# Reviewing a minibinder against an EthD domain-containing protein

The target is an EthD domain-containing protein: MAKAERVLRLSGTYYRKEGISEKEFHDFLSHRHGVECAKIHAKYDILKYQMAFNASATQALAKSMKLPYQINNHDLEIEYYFKNVDPLLAISADEDFKALHVECEPYVDLTTTTVTLAWIEMYLEDGKLVNINAEGKSLQPSFEELSDIKVADKPVSKYY

The starting design is a 63-residue minibinder: MKPRKPLRMTPELRARLQRLSAHYDRLIAEAERKGHDPDPIIAQGAYYIATSIEEEDEKQNAE

The predicted pose of the binder on its target:
């Protein structure tokens, strides 16, 4: 029986810089930073890259729905998907990526960033069941298989 | 281990390292002002600077 391939996700949470309007924050991230970073990620084996904006409008919607949860107040979540950490390590050495990190300084509070590195189990994609067989059984790897994670010995050079 | 040429500090490399260093100096100071732990920021800066040096060193020795 074929099992789902393990996928890793790095997700980060961010706040906008003090003194920056919500519009200025979104304009920079949506129309400059996200575009340029996506081009860099496309050079590496990144499967998906996305931003989630926790805007005042969506927070107001959540409050109006009376959702029975504490609602996070991060301004932004950024998510990257990959099969192993090699592309993440390679991107962290990319000089264009580092320049874009510096470029964020006036817009993003880089002193409060938190990250999560996790494996991802997909069950539904584009409205269709994935990684579930015809008998309704999970095709996800075992906990032991997922926990067997190897870290690359060094960053992968794109010259090699 | 192999015989390697010493890294040449090109003007381009110097400028990249200066920008990175200045950026992280500002972030560290900001974290300290806010009462946030600067150690993750220090570590990130050290890593980015080291990888910039390593990448340029590999580039120069591949020529």
């Amino acid at each position: 029986m074929a099992k789902a391939e393990r996928v890793l996700r790095l997700s980060g949470t961010y706040y906008r810089k003090e003194g920056i309007s919500e519009k200025e924050f979104h304009d920079f991230l949506s129309h400059r930073h996200g575009v340029e970073c996506a081009k860099i990620h496309a050079k590496y084996d990144i499967l998906k890259y996305q931003m989630a904006f926790n805007a005042s409008a969506t927070q107001a919607l959540a409050k109006s729905m009376k959702l029975p949860y504490q609602i996070n107040n991060h301004d932004l979540e950024i998510e990257y998907y990959f099969k192993n950490v090699d592309p993440l390590l390679a991107i962290s050495a990319d000089e264009d990526f580092k320049a874009l990190h510096v470029e964020c300084e006036p817009y993003v509070d880089l002193t409060t960033t938190t990250v999560t590195l996790a494996w991802i189990e997909m069950y539904l994609e584009d409205g269709k069941l994935v990684n579930i067989n015809a008998e309704g059984k999970s095709l996800q790897p075992s906990f032991e298989e997922l926990s067997d994670i190897k870290v690359a010995d060094k960053p992968v050079s794109k010259y090699y | 281990m192999k015989p390697r040429k010493p890294l040449r500090m090109t003007p381009e490399l110097r400028a990249r390292l200066q920008r990175l260093s200045a950026h992280y100096d500002r972030l560290i100071a900001e974290a300290e002002r806010k009462g946030h732990d600067p150690d993750p920021i220090i570590a990130q800066g050290a890593y980015y600077i080291a990888t910039s040096i390593e990448e340029e060193d590999e580039k120069q020795n591949a020529e």

The site centres on a helical stretch of the target, from Ser92 to Glu105, and the following loop, from Asp109 to Thr112. Much of it is polar or charged. The binder covers it with two helices and their connecting loop.

All structures and binding outcomes here are computed predictions, not laboratory measurements. Each mutant is compared with its parent, the best design up to that point.

## 1. H36F

His36, in the binder's loop, hydrogen-bonds to the target's Thr111. The H36F mutant is predicted to bind about as strongly as the parent, which is retained. Phe36 loses the hydrogen bond but rests against the target's Thr112, and the two effects may cancel.

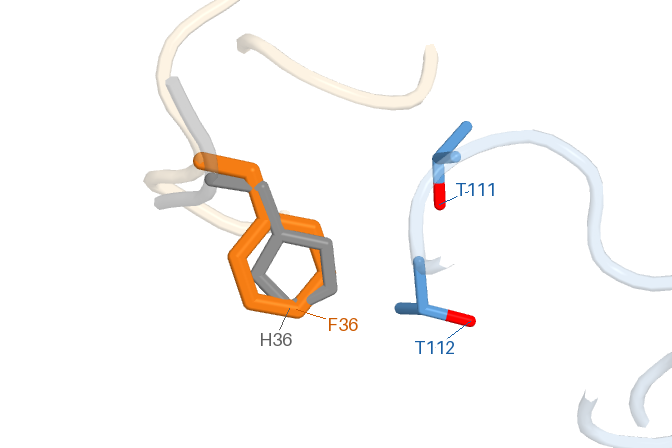
H36F beside Thr111 and Thr112, with the old side chain in gray, the new one in orange and target residues in blue. Only one of the repeated predictions is pictured each time, with dashes for its possible hydrogen bonds; the discussion ignores those that don't recur across predictions.

## 2. L27F

Leu27, on the binder's first helix, lies against the target's Leu110. Relative to the parent, L27F weakens the predicted interaction, so leucine stays. The mutant cannot be placed reliably on the target; perhaps a rigid ring is too bulky for this leucine pairing.

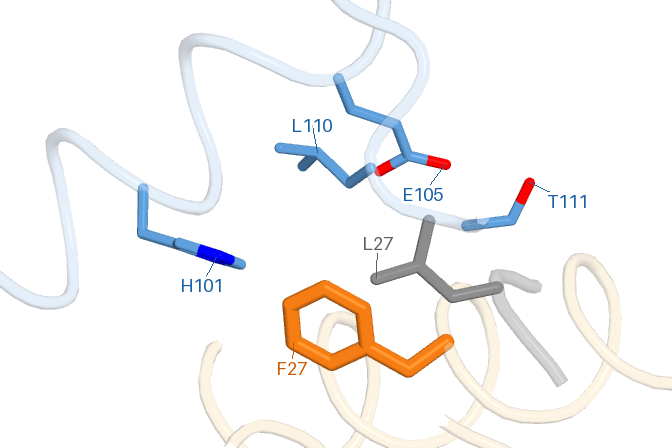
L27F overlaid on the parent's pose, near the target's His101, Glu105, Leu110 and Thr111.

## 3. Y48R

Tyr48, on the binder's second helix, contacts the target's Ser92 and Lys98, with a backbone hydrogen bond to the latter. The Y48R mutant shows reduced binding in the prediction and is dropped. Its contacts are uncertain, but losing a ring and placing positive charge near Lys98 are both plausible costs.

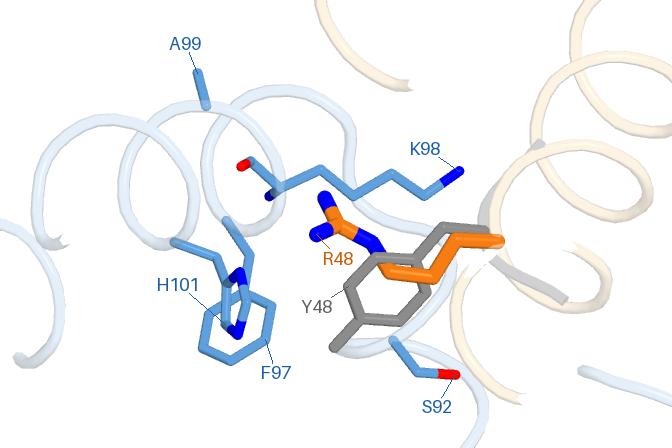
Y48R overlaid on the parent's pose, near the target's Ser92, Phe97, Lys98 and His101.

## 4. I41N

I41N replaces a second-helix isoleucine that touches the target's Thr111. This mutant is expected to bind more weakly than the parent and is set aside. No dependable bound structure emerges. Polar asparagine probably suits the threonine's methyl group less well than isoleucine does.

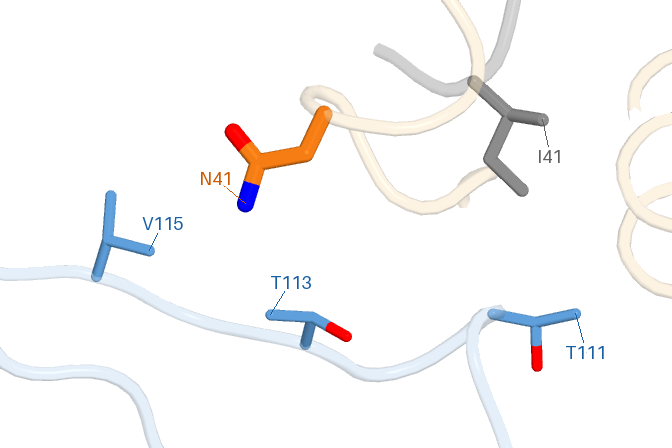
I41N overlaid on the parent's pose, near the target's Thr111, Thr113 and Val115.

## 5. H36R and Y47V

The binder's His36 hydrogen-bonds to the target's Thr111, and its second-helix Tyr47 to the target's Ser92. With H36R and Y47V together, predicted affinity goes up, and this mutant becomes the parent.

Arg36 keeps the Thr111 hydrogen bond, lies along the target's Thr111 and Thr112, and forms a salt bridge with its Asp109. Val47 meets the target's Val156, while the binder's Gln44 gains a hydrogen bond to the target's His101. Charge pairing may help, but neither mutation can be credited alone.

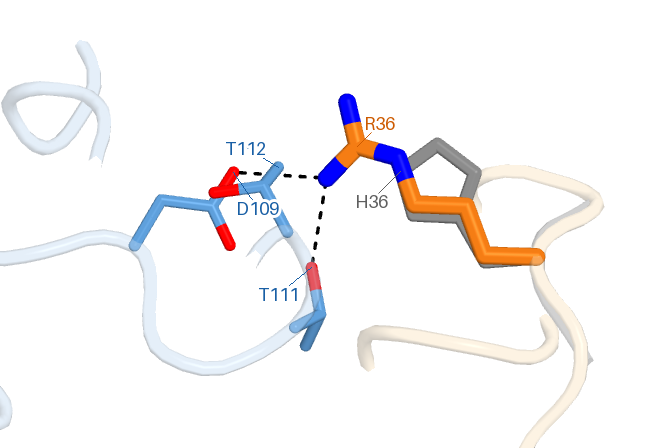
H36R beside the target's Asp109, Thr111 and Thr112.

## 6. R36E

R36E reverses the charge of the loop residue that now engages the target's Asp109, Thr111 and Thr112. The mutant is predicted to be by far the weaker binder, so Arg36 stays. Its placement is unresolved, but repulsion from Asp109 would explain why glutamate fares badly where neutral phenylalanine is tolerated.

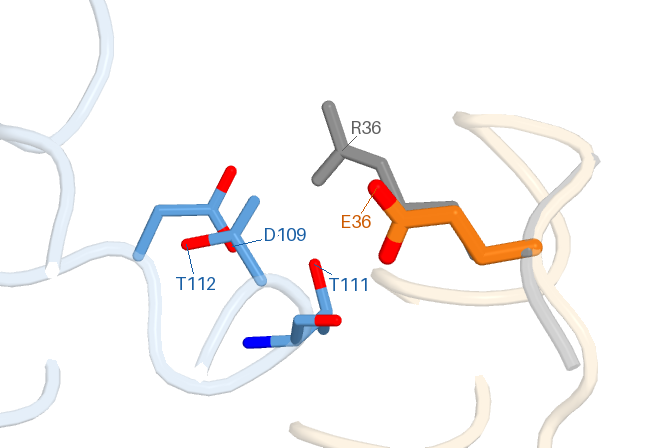
R36E overlaid on the parent's pose, near the target's Asp109, Thr111 and Thr112.

## 7. Y48H

In this parent, the binder's Tyr48 touches the target's His101 as well as Ser92 and Lys98. Y48H makes the computed interaction much weaker and is discarded. The new contacts cannot be assigned, though a smaller, more polar ring likely fills this space poorly.

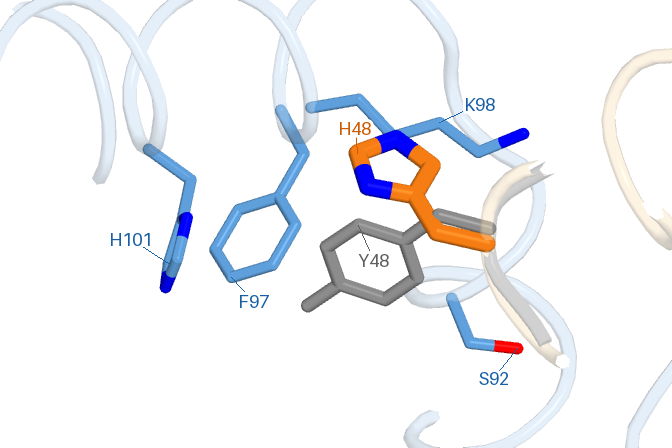
Y48H overlaid on the parent's pose, near the target's Ser92, Phe97, Lys98 and His101.

## 8. T51S

Thr51, on the binder's second helix, touches the target's Ala93 and hydrogen-bonds to its Lys98 and the backbone of its Ser92. T51S shows essentially unchanged predicted binding, and the parent stands. Ser51 loses the Ser92 bond, keeps the other contacts and reaches the target's Tyr159, suggesting that the threonine's methyl group is dispensable.

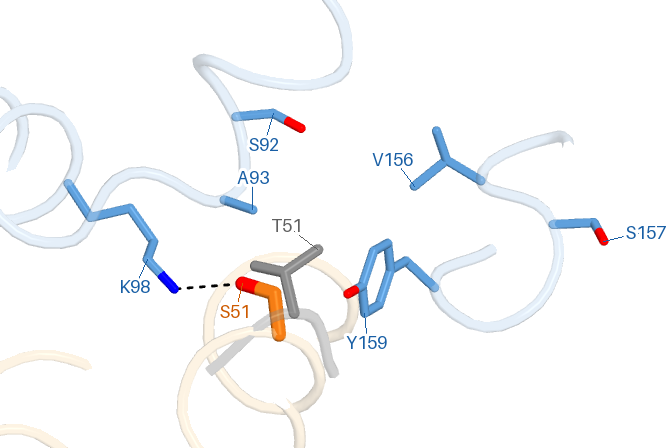
T51S among target residues including Ser92, Ala93, Lys98 and Tyr159.

## 9. Y24M and L27K

On the binder's first helix, Tyr24 leans against and hydrogen-bonds to the target's His101, while Leu27 touches the target's Glu105 and Leu110. With Y24M and L27K, the binder is modelled to bind far more weakly, and neither is kept. There is no trustworthy complex to inspect. Losing the His101 bond, putting a charge against Leu110, or both could be responsible.

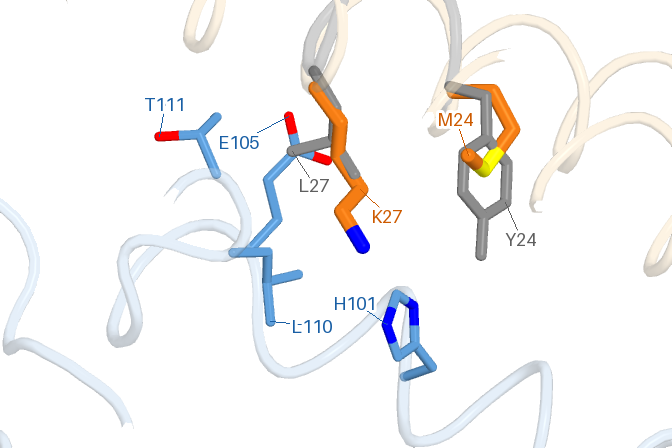
Y24M and L27K overlaid on the parent's pose, near the target's His101, Glu105, Leu110 and Thr111.

## 10. I41H

The binder's Ile41 still sits against the target's Thr111. Predicted affinity for I41H falls sharply, so isoleucine remains. The bound arrangement is unclear, but histidine, like asparagine, may be too polar and awkwardly shaped for this contact.

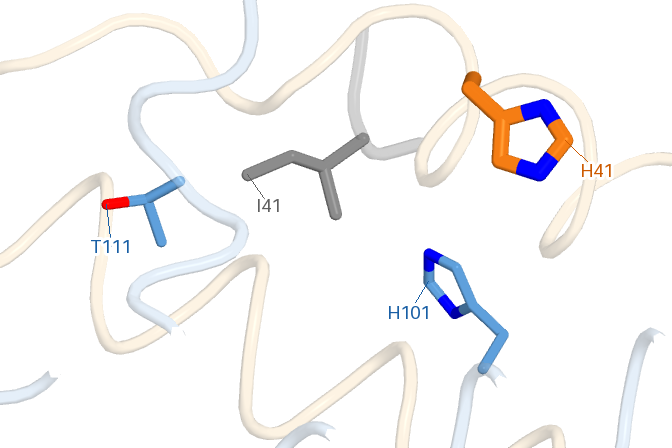
I41H overlaid on the parent's pose, near the target's His101 and Thr111.

## 11. H23Y

His23, on the binder's first helix, nestles among the target's His101, Val102 and Glu105, hydrogen-bonding to the histidine and the glutamate. The H23Y mutant is a much weaker binder in the prediction and is rejected. Its position on the target is uncertain. Tyrosine is longer and probably cannot reproduce the bonding geometry of histidine's ring nitrogens.

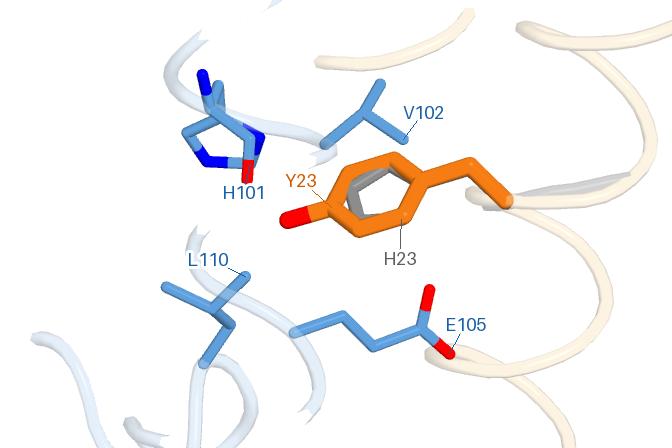
H23Y overlaid on the parent's pose, near the target's His101, Val102, Glu105 and Leu110.

## 12. Y48F

Y48F removes the hydroxyl from the binder's ring facing the target's Ser92, Lys98 and His101. It strengthens the predicted interaction, and the mutant becomes the parent.

Phe48 preserves those contacts, including the backbone hydrogen bond, and also meets the target's Phe97. Taken with the arginine and histidine results, this suggests a space that prefers a nonpolar aromatic ring, where a hydroxyl may be costly to bury.

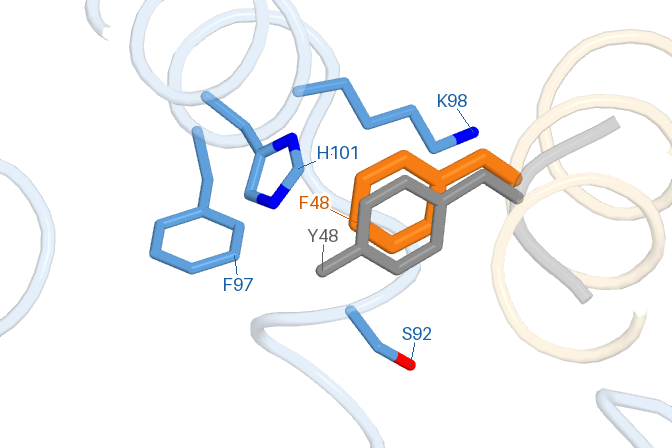
Y48F beside the target's Ser92, Phe97, Lys98 and His101.

## 13. I41Y

I41Y puts a large aromatic residue where the binder's isoleucine meets the target's Thr111. The mutant shows greatly reduced predicted binding and is not kept. Tyr41 contacts the target's Leu110 and Thr111 and hydrogen-bonds to their backbone, so the contacts do not explain the loss. Accommodating the ring may strain the fit elsewhere.

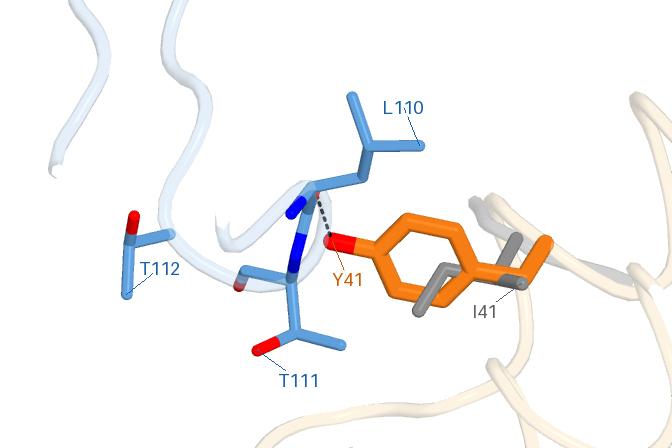
I41Y beside the target's Leu110, Thr111 and Thr112.

## 14. E54D

Glu54, on the binder's second helix, only grazes the target's Lys158 and Tyr159. The E54D mutant is expected to bind about as strongly as the parent, so Glu54 stays. Asp54 rests against Tyr159 and hydrogen-bonds to it, but this peripheral bond may simply replace one to water.

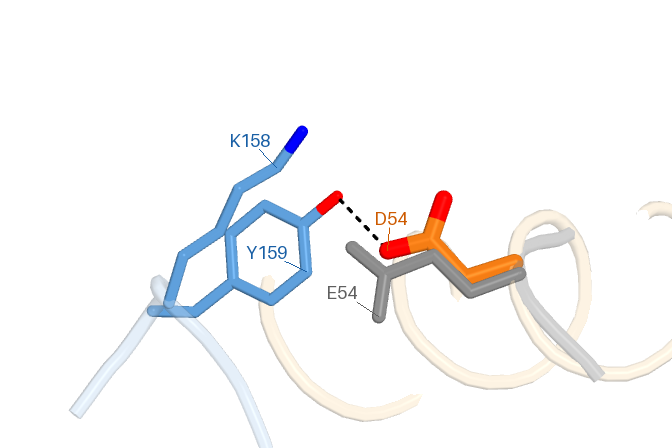
E54D beside the target's Lys158 and Tyr159.

## 15. R16N and R26P

The binder's first-helix Arg16 and Arg26 form salt bridges with the target's Glu95 and Glu105, respectively. With R16N and R26P, predicted affinity drops steeply, and both are discarded. No reliable binding mode is found. Both positive charges disappear, and proline may also distort the helix; these effects cannot be separated.

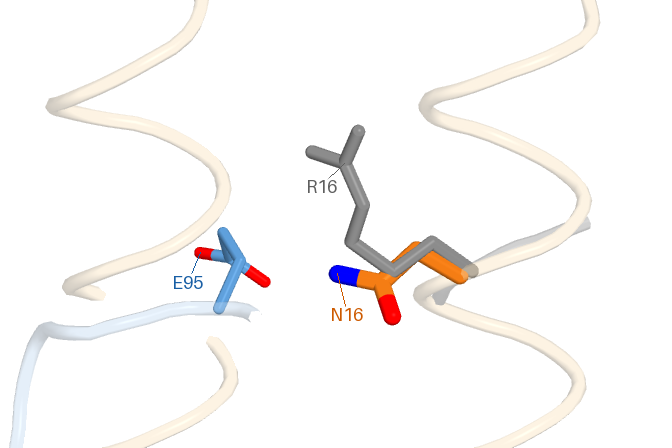
R16N overlaid on the parent's pose, near the target's Glu95.

## 16. S52Y

Ser52, on the binder's second helix, hydrogen-bonds to the target's Glu95 and Lys98. The S52Y mutant is computed to be a far weaker binder, so serine stays. Although its contacts are undetermined, tyrosine likely crowds a spot where a small hydroxyl-bearing side chain reaches both charged partners.

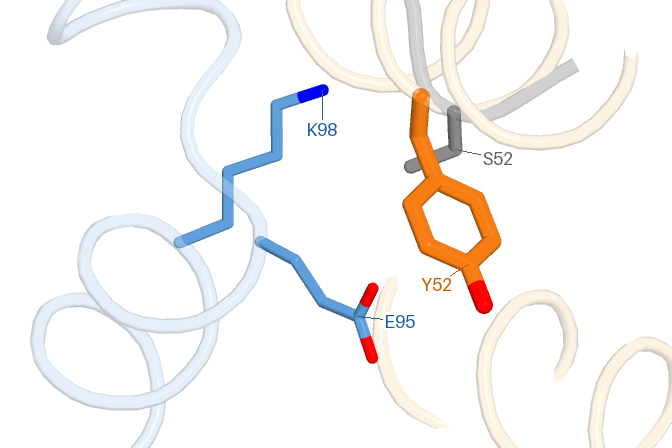
S52Y overlaid on the parent's pose, near the target's Glu95 and Lys98.

## 17. E55N

Glu55, on the binder's second helix, makes only glancing contact with the target's Ala93. Relative to the parent, E55N makes the predicted interaction stronger, and it is carried forward. Asn55 hydrogen-bonds to the target's Glu95 and the backbone of Ala93. The likely advantage is that a neutral amide can donate hydrogen bonds, whereas glutamate may repel Glu95.

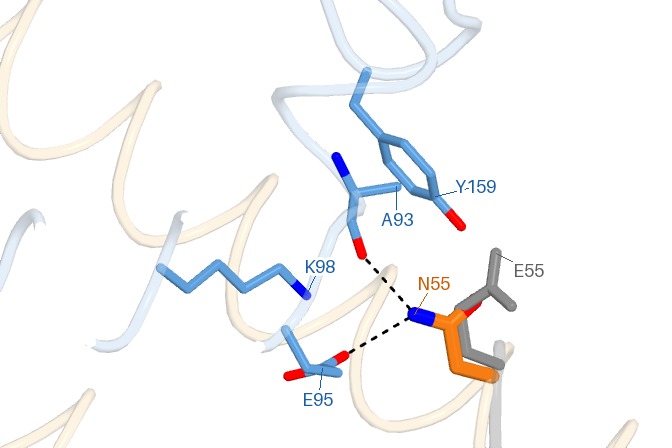
E55N beside the target's Ala93, Glu95, Lys98 and Tyr159.

## The final design

The best design of the series carries H36R, Y47V, Y48F and E55N: MKPRKPLRMTPELRARLQRLSAHYDRLIAEAERKGRDPDPIIAQGAVFIATSIENEDEKQNAE

It is predicted to bind far more strongly than the starting design, with a confidently modelled interface. Here the binder's Val47 lies against the target's Tyr159 and Tyr160, and Arg36 retains only its packing against Thr111, so the earlier salt bridge to Asp109 deserves caution.

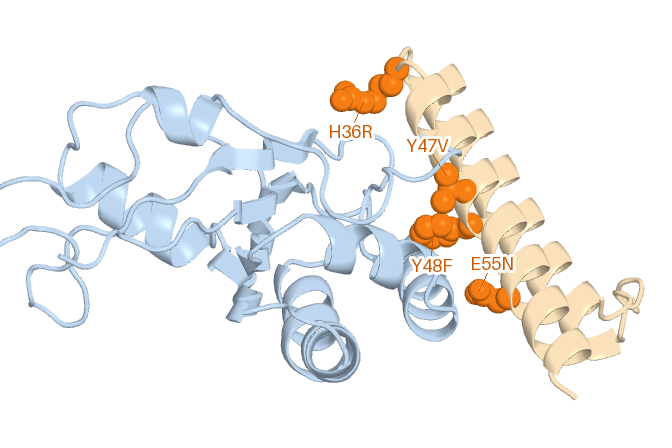
The final complex, with the target in pale blue, the binder in pale orange and side chains that differ from the start as orange spheres.

## What this target wants

Along the target's helical stretch, the predictions favor phenylalanine at binder position 48 beside Phe97, histidine at 23 against His101 and Glu105, a small serine at 52 for Glu95 and Lys98, and a neutral amide at 55. Either threonine or serine serves at 51. Arginines at 16 and 26 complement the target's glutamates, though they are tested only together.

At the target's loop, the predictions favor aliphatic side chains on the binder: Leu27 against Leu110 and Ile41 against Thr111. Arg36 and Val47 are supported as a pair.

They disfavor negative charge at 36, polar or charged replacements at 48, polar or aromatic ones at 41, and larger rings at 23, 27 and 52. Added hydrogen bonds alone, as at 41 and 54, do not ensure stronger predicted binding.